# A nanobody against a putative metal-binding protein

A phenylalanine sits on a helix, with an arginine next door and a tryptophan in a nearby loop. It marks the site studied here on a putative metal-binding protein from Novispirillum itersonii. The binder is a nanobody, with three variable loops (CDR1 to CDR3) on a framework. All structures and outcomes below come from a structural model, so they are plausible predictions that no experiment has checked.

Target sequence: MTTEIIVCETCRHPDGTREKDGRTGGDALTETLRDAVASEDGIVIRTMKCLMACDRNCTAHVRAPGKMAYTLGRLSAEDESAGALLEYVRAYQKSETGVVPFRDWPQGVKGKFVSRAPAIGYDG

Starting nanobody: QVQLQESGGGLVQPGGSLRLSCAASGSTFSIEYMGWYRQAPGKQRELVAAITRFGDIDYADSVKGRFTISRDNAKNTVYLQMNSLKPEDTAVYYCTAGDYLRGKSYWGQGTQVTVSS

The predicted pose of the binder on its target:
Amino acid sequence: MTTEIIVCETCRHPDGTREKDGRTGGDALTETLRDAVASEDGIVIRTMKCLMACDRNCTAHVRAPGKMAYTLGRLSAEDESAGALLEYVRAYQKSETGVVPFRDWPQGVKGKFVSRAPAIGYDG
Amino acid sequence: QVQLQESGGGLVQPGGSLRLSCAASGSTFSIEYMGWYRQAPGKQRELVAAITRFGDIDYADSVKGRFTISRDNAKNTVYLQMNSLKPEDTAVYYCTAGDYLRGKSYWGQGTQVTVSS
């Protein structure tokens, strides 16, 4: 089962700067995540132009088949932030429902959950 | 910003009960979670209980079955019902809340809970 991290490629850096060294906040975050993730980890880093949450830059969406999906914001390419996101995603991979218990939230993702969406076929 | 005000701490005998309250004020529409941590003298601050805005609840193993967290969304207030209190529960209890608009967590000033004969 593949877990996707979908990064907003047009997001500014968290301090509001559009680009640093020719890269948006989203470009920088994507590069850091791809550098940290091995091909056999079951994690795929994807991008899209906008997740419609630009005021919470930078944003990423975490999803997998059959699981609750989450959008997080205020993420940066800094090792602490990107590392916290990946630590969270590894806990997400182990969760059958996609819900990660609060005790397992890395400190770096607390306060960063923007929204969630149910899996396809949600019976509600 | 979010301001947090705790109440309900005090002195209680072992086996007794207390109910803590934490009211959030300010920019509360974007609260992601509310919860309680505690810190005993000489120890690190530890999670007691948390409830997310999605309704998911988590407890530290040491309090599970004795403590109950609940939330009144209309009042932006979280409660911690503490039953069967033990001397080990003695600590300063801190309310915390996460704000997903700002990507930050906020803390109250703490309320003392003392369980002693």

Numbering runs sequentially along each chain and follows no antibody scheme. All mutations are in the binder, and each mutant is built from and compared with the current lead, the best design so far.

## CDR1 and the middle of CDR3

Q: In the starting design, binder Y33 rests against target F102 and K110, binder Y100 lies on target F113 and V114, and binder R102 grazes target R74. What do Y33H, Y100N and R102Y do together?

A: The mutant ranks higher and becomes the current lead. H33 keeps the same neighbours, while N100 hydrogen-bonds to target R56 and the backbone of target G111 and F113. Binder R53 loses its bond to the target's V114 backbone. A small polar side chain may suit this accessible backbone, but the comparison cannot credit any one mutation.

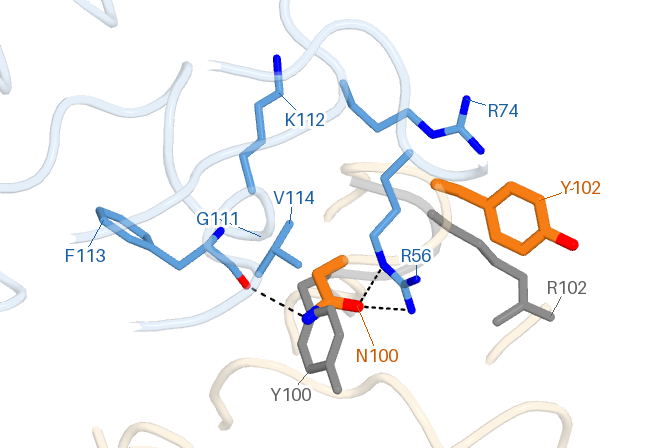
Y100N and R102Y near target R56, R74, G111 and F113, with old side chains in gray, new ones in orange and target residues in blue. These views use one predicted model apiece and draw its polar contacts as dashes; the discussion ignores those that don't recur across predictions.

## Around the target's helix and adjoining loop

Q: Binder D58 forms a salt bridge with target R103, packs against it and bonds to its backbone. Binder D99 and Y102 only brush target G111 and R74, respectively. How does D58N, D99Q and Y102I fare as a set?

A: Computed binding goes down sharply, and the model finds no reliable pose. Removing the charge opposite target R103 is a plausible cause, though the other mutations may contribute.

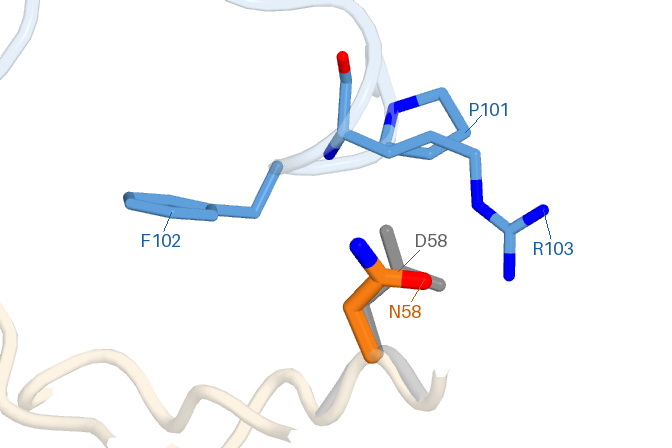
D58N, overlaid on the earlier pose, beside target P101, F102 and R103.

Q: Binder H33 lies against target F102 and K110. What happens when H33V is combined with D99T and Y102D, at the positions that skim target G111 and R74?

A: This mutant ranks far lower, with no dependable placement on the target. A short, branched valine probably cannot replace a flat, polar ring, although its effect is not isolated here.

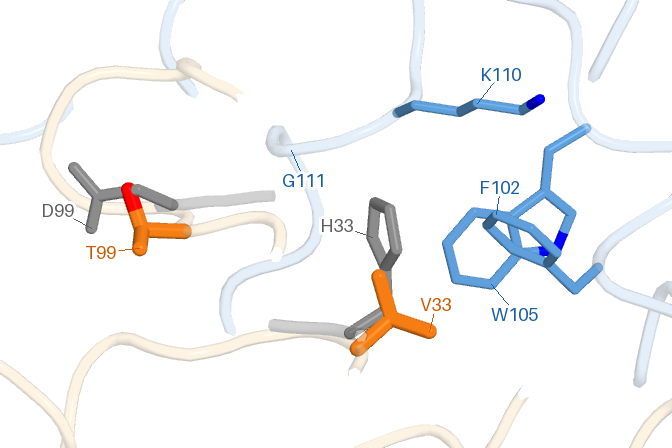
H33V and D99T with target F102, W105, K110 and G111.

Q: Binder E32 nestles against target W105, G111 and F113 and hydrogen-bonds to the target backbone from G111 to F113. Binder L101 leans on target R56 and bonds through its backbone to target R74. Binder G103 lightly meets target R74 and K110 to K112. What follows from E32T, L101V and G103V?

A: The combination is predicted to be very harmful, and no clear binding mode emerges. Threonine may be too short to reach the backbone that glutamate holds, and a valine replacing glycine could restrict CDR3.

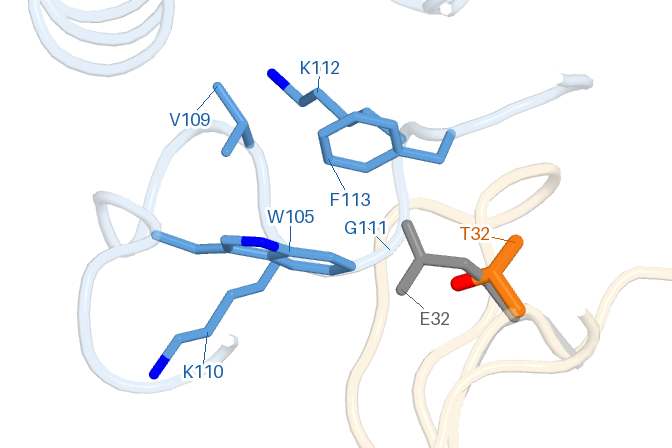
E32T beside target W105, G111, K112 and F113.

## The target's strands and neighbouring loops

Q: Binder F54 covers target Y70, F113, S115 and R116. Binder N100 bonds to target R56, G111 and F113, while binder S30 just reaches target R56. Where do S30N, F54P and N100W leave the design?

A: It underperforms in silico. N30 has no steady partner, P54 touches only target R116, and W100 rests on target R56 without the hydrogen bonds. Both the reduced packing and the missing bonds probably matter.

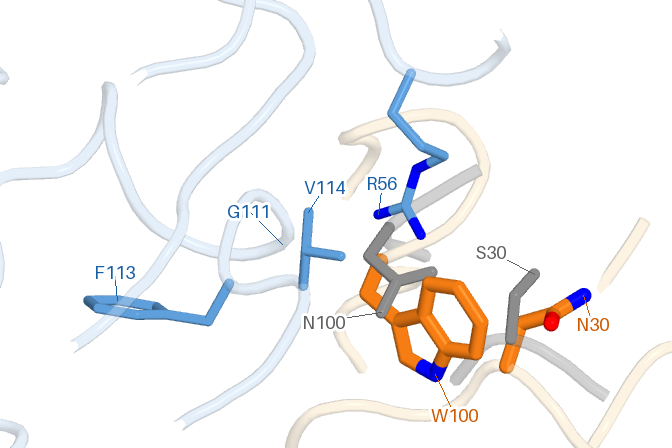
N100W and S30N near target R56, G111, F113 and V114.

Q: Binder E32 holds the target backbone around K112, binder F54 sits by target Y70 and R116, and binder L101 meets target R56 and R74. What about E32F, F54Y and L101E?

A: Computed binding falls steeply, leaving the pose uncertain. E32F is a reasonable suspect, since a phenyl ring cannot replace a carboxylate's hydrogen bonds, but it is not tested alone.

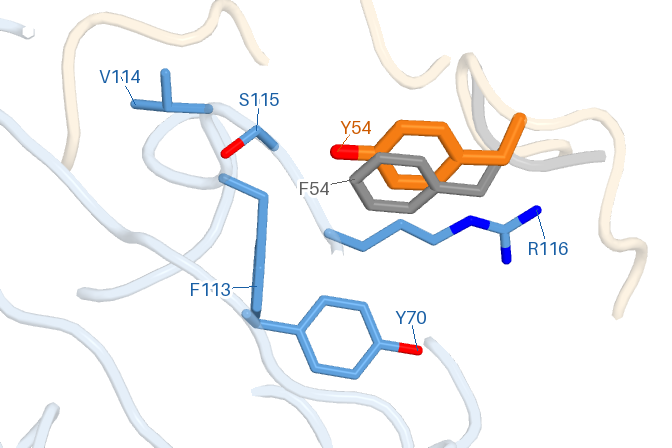
F54Y, placed on the earlier pose, with target Y70, F113, S115 and R116.

## Beside target F102

Q: Binder H33 contacts target F102 and K110. What does H33Q do on its own?

A: It ranks far lower, and the complex has no trustworthy arrangement. Glutamine is polar too, so polarity seems insufficient. Histidine's compact, rigid ring may fit against the target's phenylalanine and lysine in a way a flexible amide cannot.

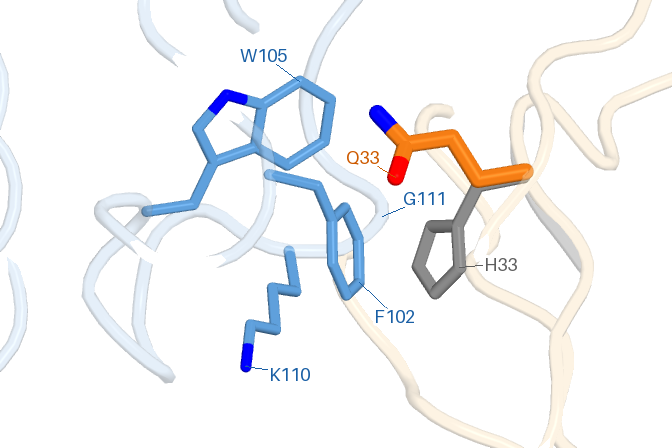
H33Q, superimposed on the earlier pose, near target F102, W105 and K110.

Q: The methyl group of binder A50 touches target F102. How does A50L compare?

A: This mutation is predicted to be strongly harmful, with no convincing pose. Alanine probably leaves just enough room for the target's ring, which leucine would crowd. More hydrophobic surface helps only where it fits.

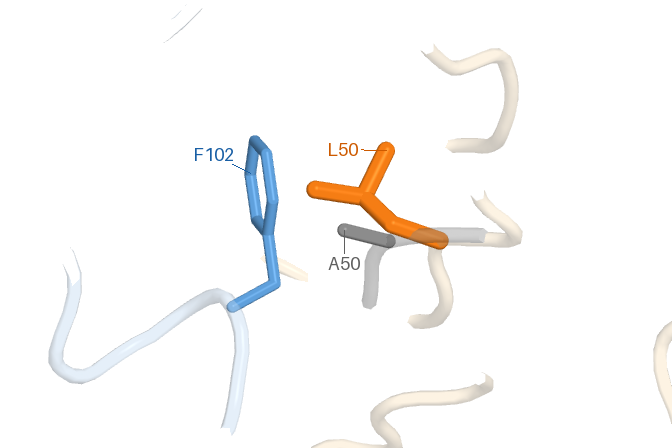
A50L next to target F102.

## Across the binder's loops

Q: Binder S30 grazes target R56, binder H33 abuts target F102 and K110, and binder F54 spans target Y70, F113, S115 and R116. What comes of S30D, H33G and F54R?

A: The mutant underperforms badly in silico and cannot be placed with confidence. Glycine removes the ring at position 33, while arginine brings positive charge toward target R116. Either could be responsible.

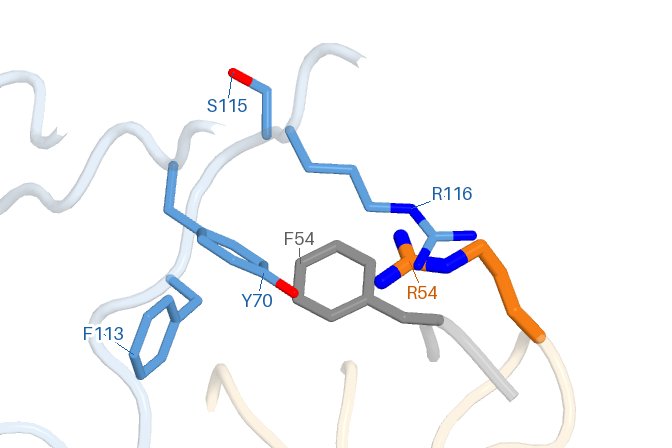
F54R, laid over the earlier pose, among target Y70, F113, S115 and R116.

Q: Binder N100 hydrogen-bonds to target R56 and the backbone of target G111 and F113. Leucine is similar in size, so what is the effect of N100L?

A: Computed binding drops a long way, and no settled pose remains. Leucine's side chain cannot hydrogen-bond, which suggests that the amide matters. Tyrosine and tryptophan both allow a pose here, perhaps because their broad rings offer alternative packing.

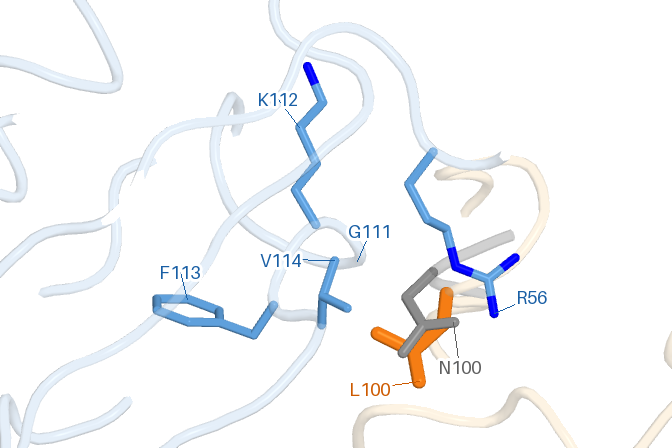
N100L with target R56, G111, K112 and F113.

Q: Binder T52 rests on target W105, binder F54 lies by target Y70 and R116, and binder G103 skims target R74 and K110 to K112. How do T52Y, F54Y and G103D perform?

A: Together they rank far lower, without a credible pose. Each adds bulk, so crowding is possible. F54Y appears only alongside other mutations, leaving its own effect unknown.

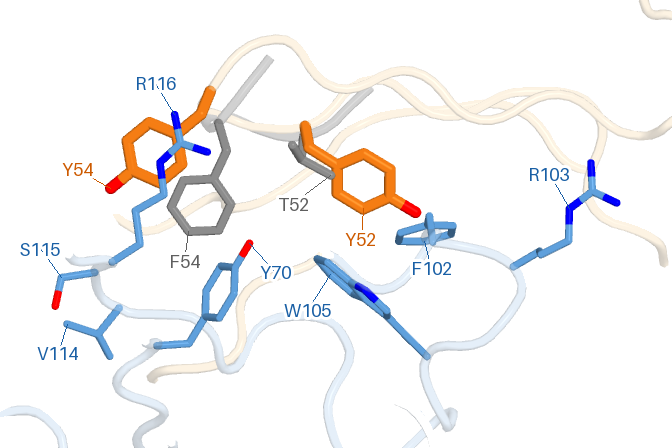
F54Y and T52Y, overlaid on the earlier pose, near target Y70, F102, W105 and R116.

Q: Binder G98 and Y102 make glancing contact with target G111 and R74, respectively. Binder L101 packs against target R56 and bonds through its backbone to target R74. What do G98L, L101D and Y102W bring?

A: The set is predicted to be highly harmful, and the binding geometry is unresolved. An aspartate near target arginines looks attractive, but any benefit may be outweighed if leucine at position 98 distorts the base of CDR3.

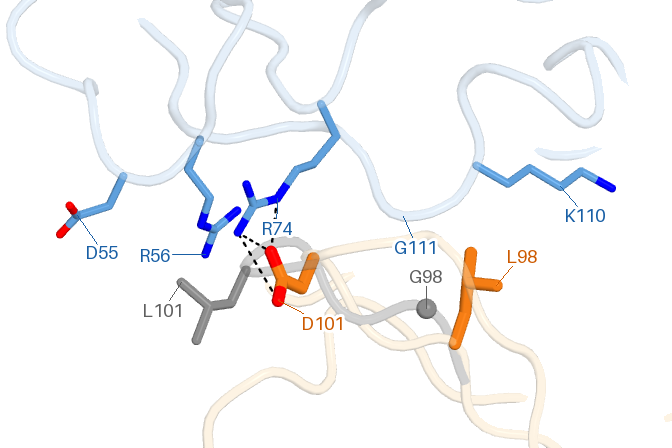
L101D and G98L near target D55, R56, R74, K110 and G111.

Q: Binder A50 touches target F102, while the salt bridge from binder D58 and a backbone bond from binder Y59 engage target R103. What results from A50L, D58S and Y59A?

A: The mutant underperforms by a wide margin in silico, with no reliable pose. A50L is already very costly alone, so this says little about the other mutations except that they do not rescue it.

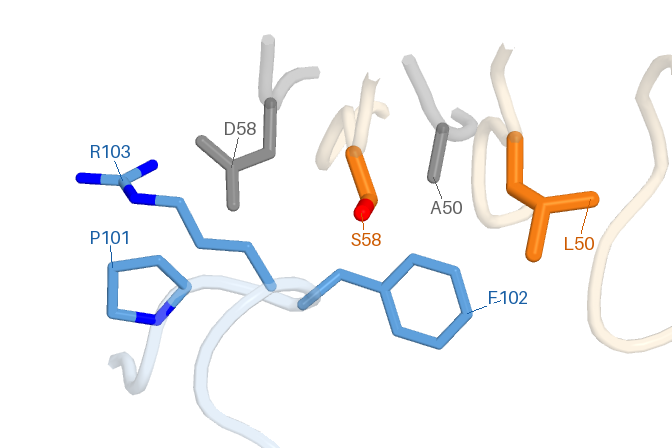
D58S and A50L beside target P101, F102 and R103.

## CDR3 and its charged neighbours

Q: Binder S105 scarcely reaches target Q107 and K110. What does S105E change?

A: Computed binding goes up, and this mutant becomes the current lead. E105 hydrogen-bonds to target Q107 and lies along target K110. Elsewhere, binder N100 gains packing against target F113, and binder K64 is no longer close to the like-charged target R103. Glutamate probably spans a gap that serine cannot, and its charge may suit the nearby lysine.

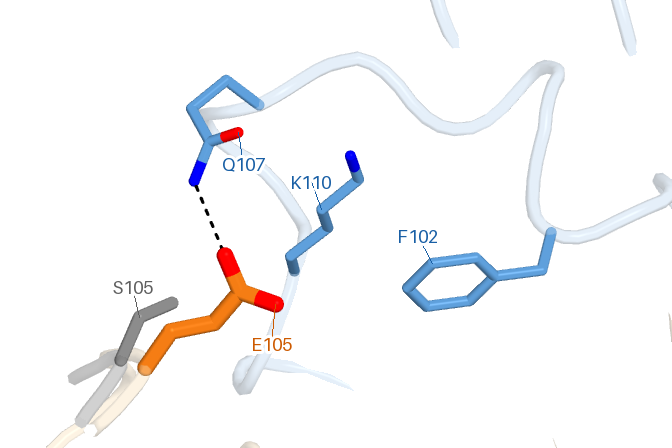
S105E with target F102, Q107 and K110.

Q: Binder Y59 bonds through its backbone to target R103, binder D99 brushes target G111, and binder L101 contacts target R56 and R74. How do Y59F, D99N and L101R turn out?

A: The mutant outperforms the current lead in silico and replaces it. F59 and R101 keep their backbone bonds, and N99 stays marginal. Binder F54 picks up packing against target S115 and a backbone bond to target R116. However, binder R101 and K64 sit near the positive charges of target R56 and R103, respectively, so the contacts only partly explain the gain.

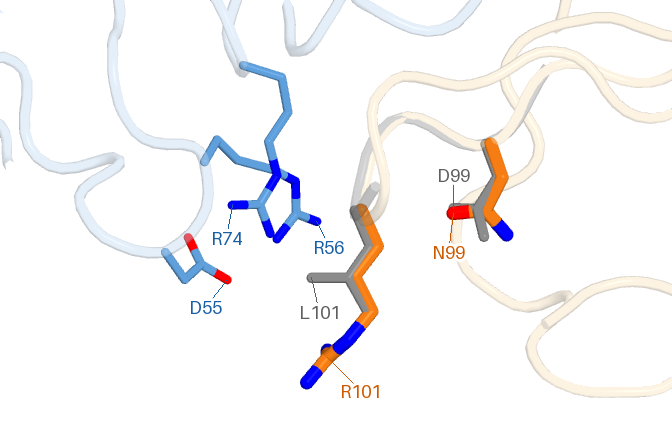
L101R and D99N near target D55, R56 and R74.

## CDR1 and the edges of the site

Q: Binder H33 meets target F102 and K110. Binder R101 lies near target R56 and bonds to target R74, which binder Y102 grazes. What happens with H33Y, R101L and Y102R, all returns to starting residues?

A: This mutant ranks far lower. Y33 adds contact with target W105, L101 keeps the backbone bond, and R102 remains peripheral, while binder F54 loses target S115. These modest shifts do not readily explain so large a drop.

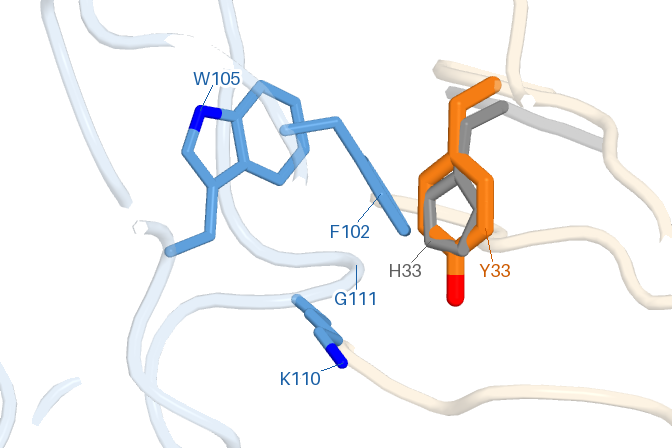
H33Y among target F102, W105, K110 and G111.

Q: With binder H33 against target F102 and K110 in the current lead, what does H33Y do alone?

A: It is predicted to be very harmful by itself. Again Y33 reaches target W105 and binder F54 loses target S115. The larger ring may nudge the binder out of its best fit, so an added contact need not be a gain.

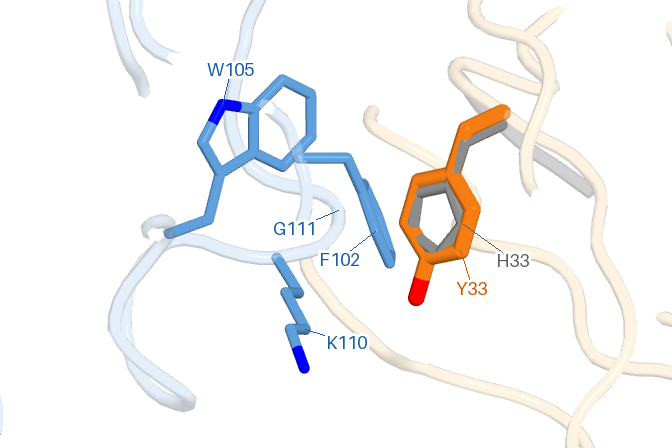
H33Y beside target F102, W105, K110 and G111.

Q: Binder S30 now hydrogen-bonds to target R56, the backbone of binder F59 bonds to target R103, and binder G98 skims target G111. What is the result of S30T, F59L and G98V?

A: Computed binding goes down heavily. T30 has no lasting contact, L59 only brushes target R103, and V98 grazes target K110 and G111. Binder Y37 loses its bond to target K110, and binder L47 and F54 lose packing against target R103 and F113, respectively. Such scattered losses suggest that the whole binder shifts.

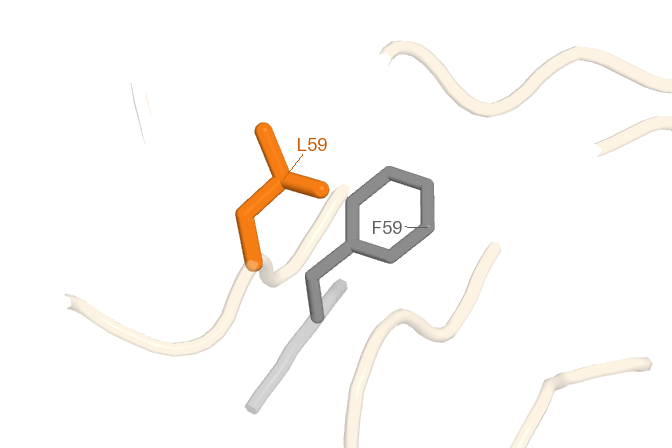
F59L, with no target residue near enough to be drawn.

## The whole interface

The best design carries Y33H, Y59F, D99N, Y100N, L101R, R102Y and S105E. It ranks far higher than the start, and its predicted interface is moderately confident.

Final nanobody: QVQLQESGGGLVQPGGSLRLSCAASGSTFSIEHMGWYRQAPGKQRELVAAITRFGDIDFADSVKGRFTISRDNAKNTVYLQMNSLKPEDTAVYYCTAGNNRYGKEYWGQGTQVTVSS

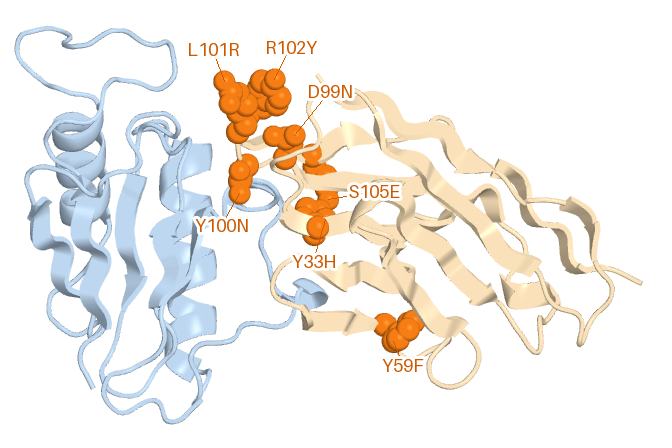
The final complex, with the target in pale blue, the binder in pale orange and side chains that differ from the start as orange spheres.

The predictions favor a close fit around target F102, with histidine at binder position 33 and a small alanine at 50. They also favor asparagine at binder position 100, bonding to target R56 and the F113 backbone, and glutamate at binder position 105, reaching target Q107 and K110. Single mutations support each of these choices.

With less direct evidence, they favor keeping binder E32 against the target's loop backbone, an aromatic binder F54 over the target's strands, and an acidic binder D58 beside target R103. Framework residues Y37, L47 and D61 of the binder add contacts but are untested.

The clearest things to avoid in the binder are glutamine or tyrosine at 33 and leucine at 50 or 100. Enlarging binder T52, G98 or G103 also looks risky, although those changes appear only in combination with others.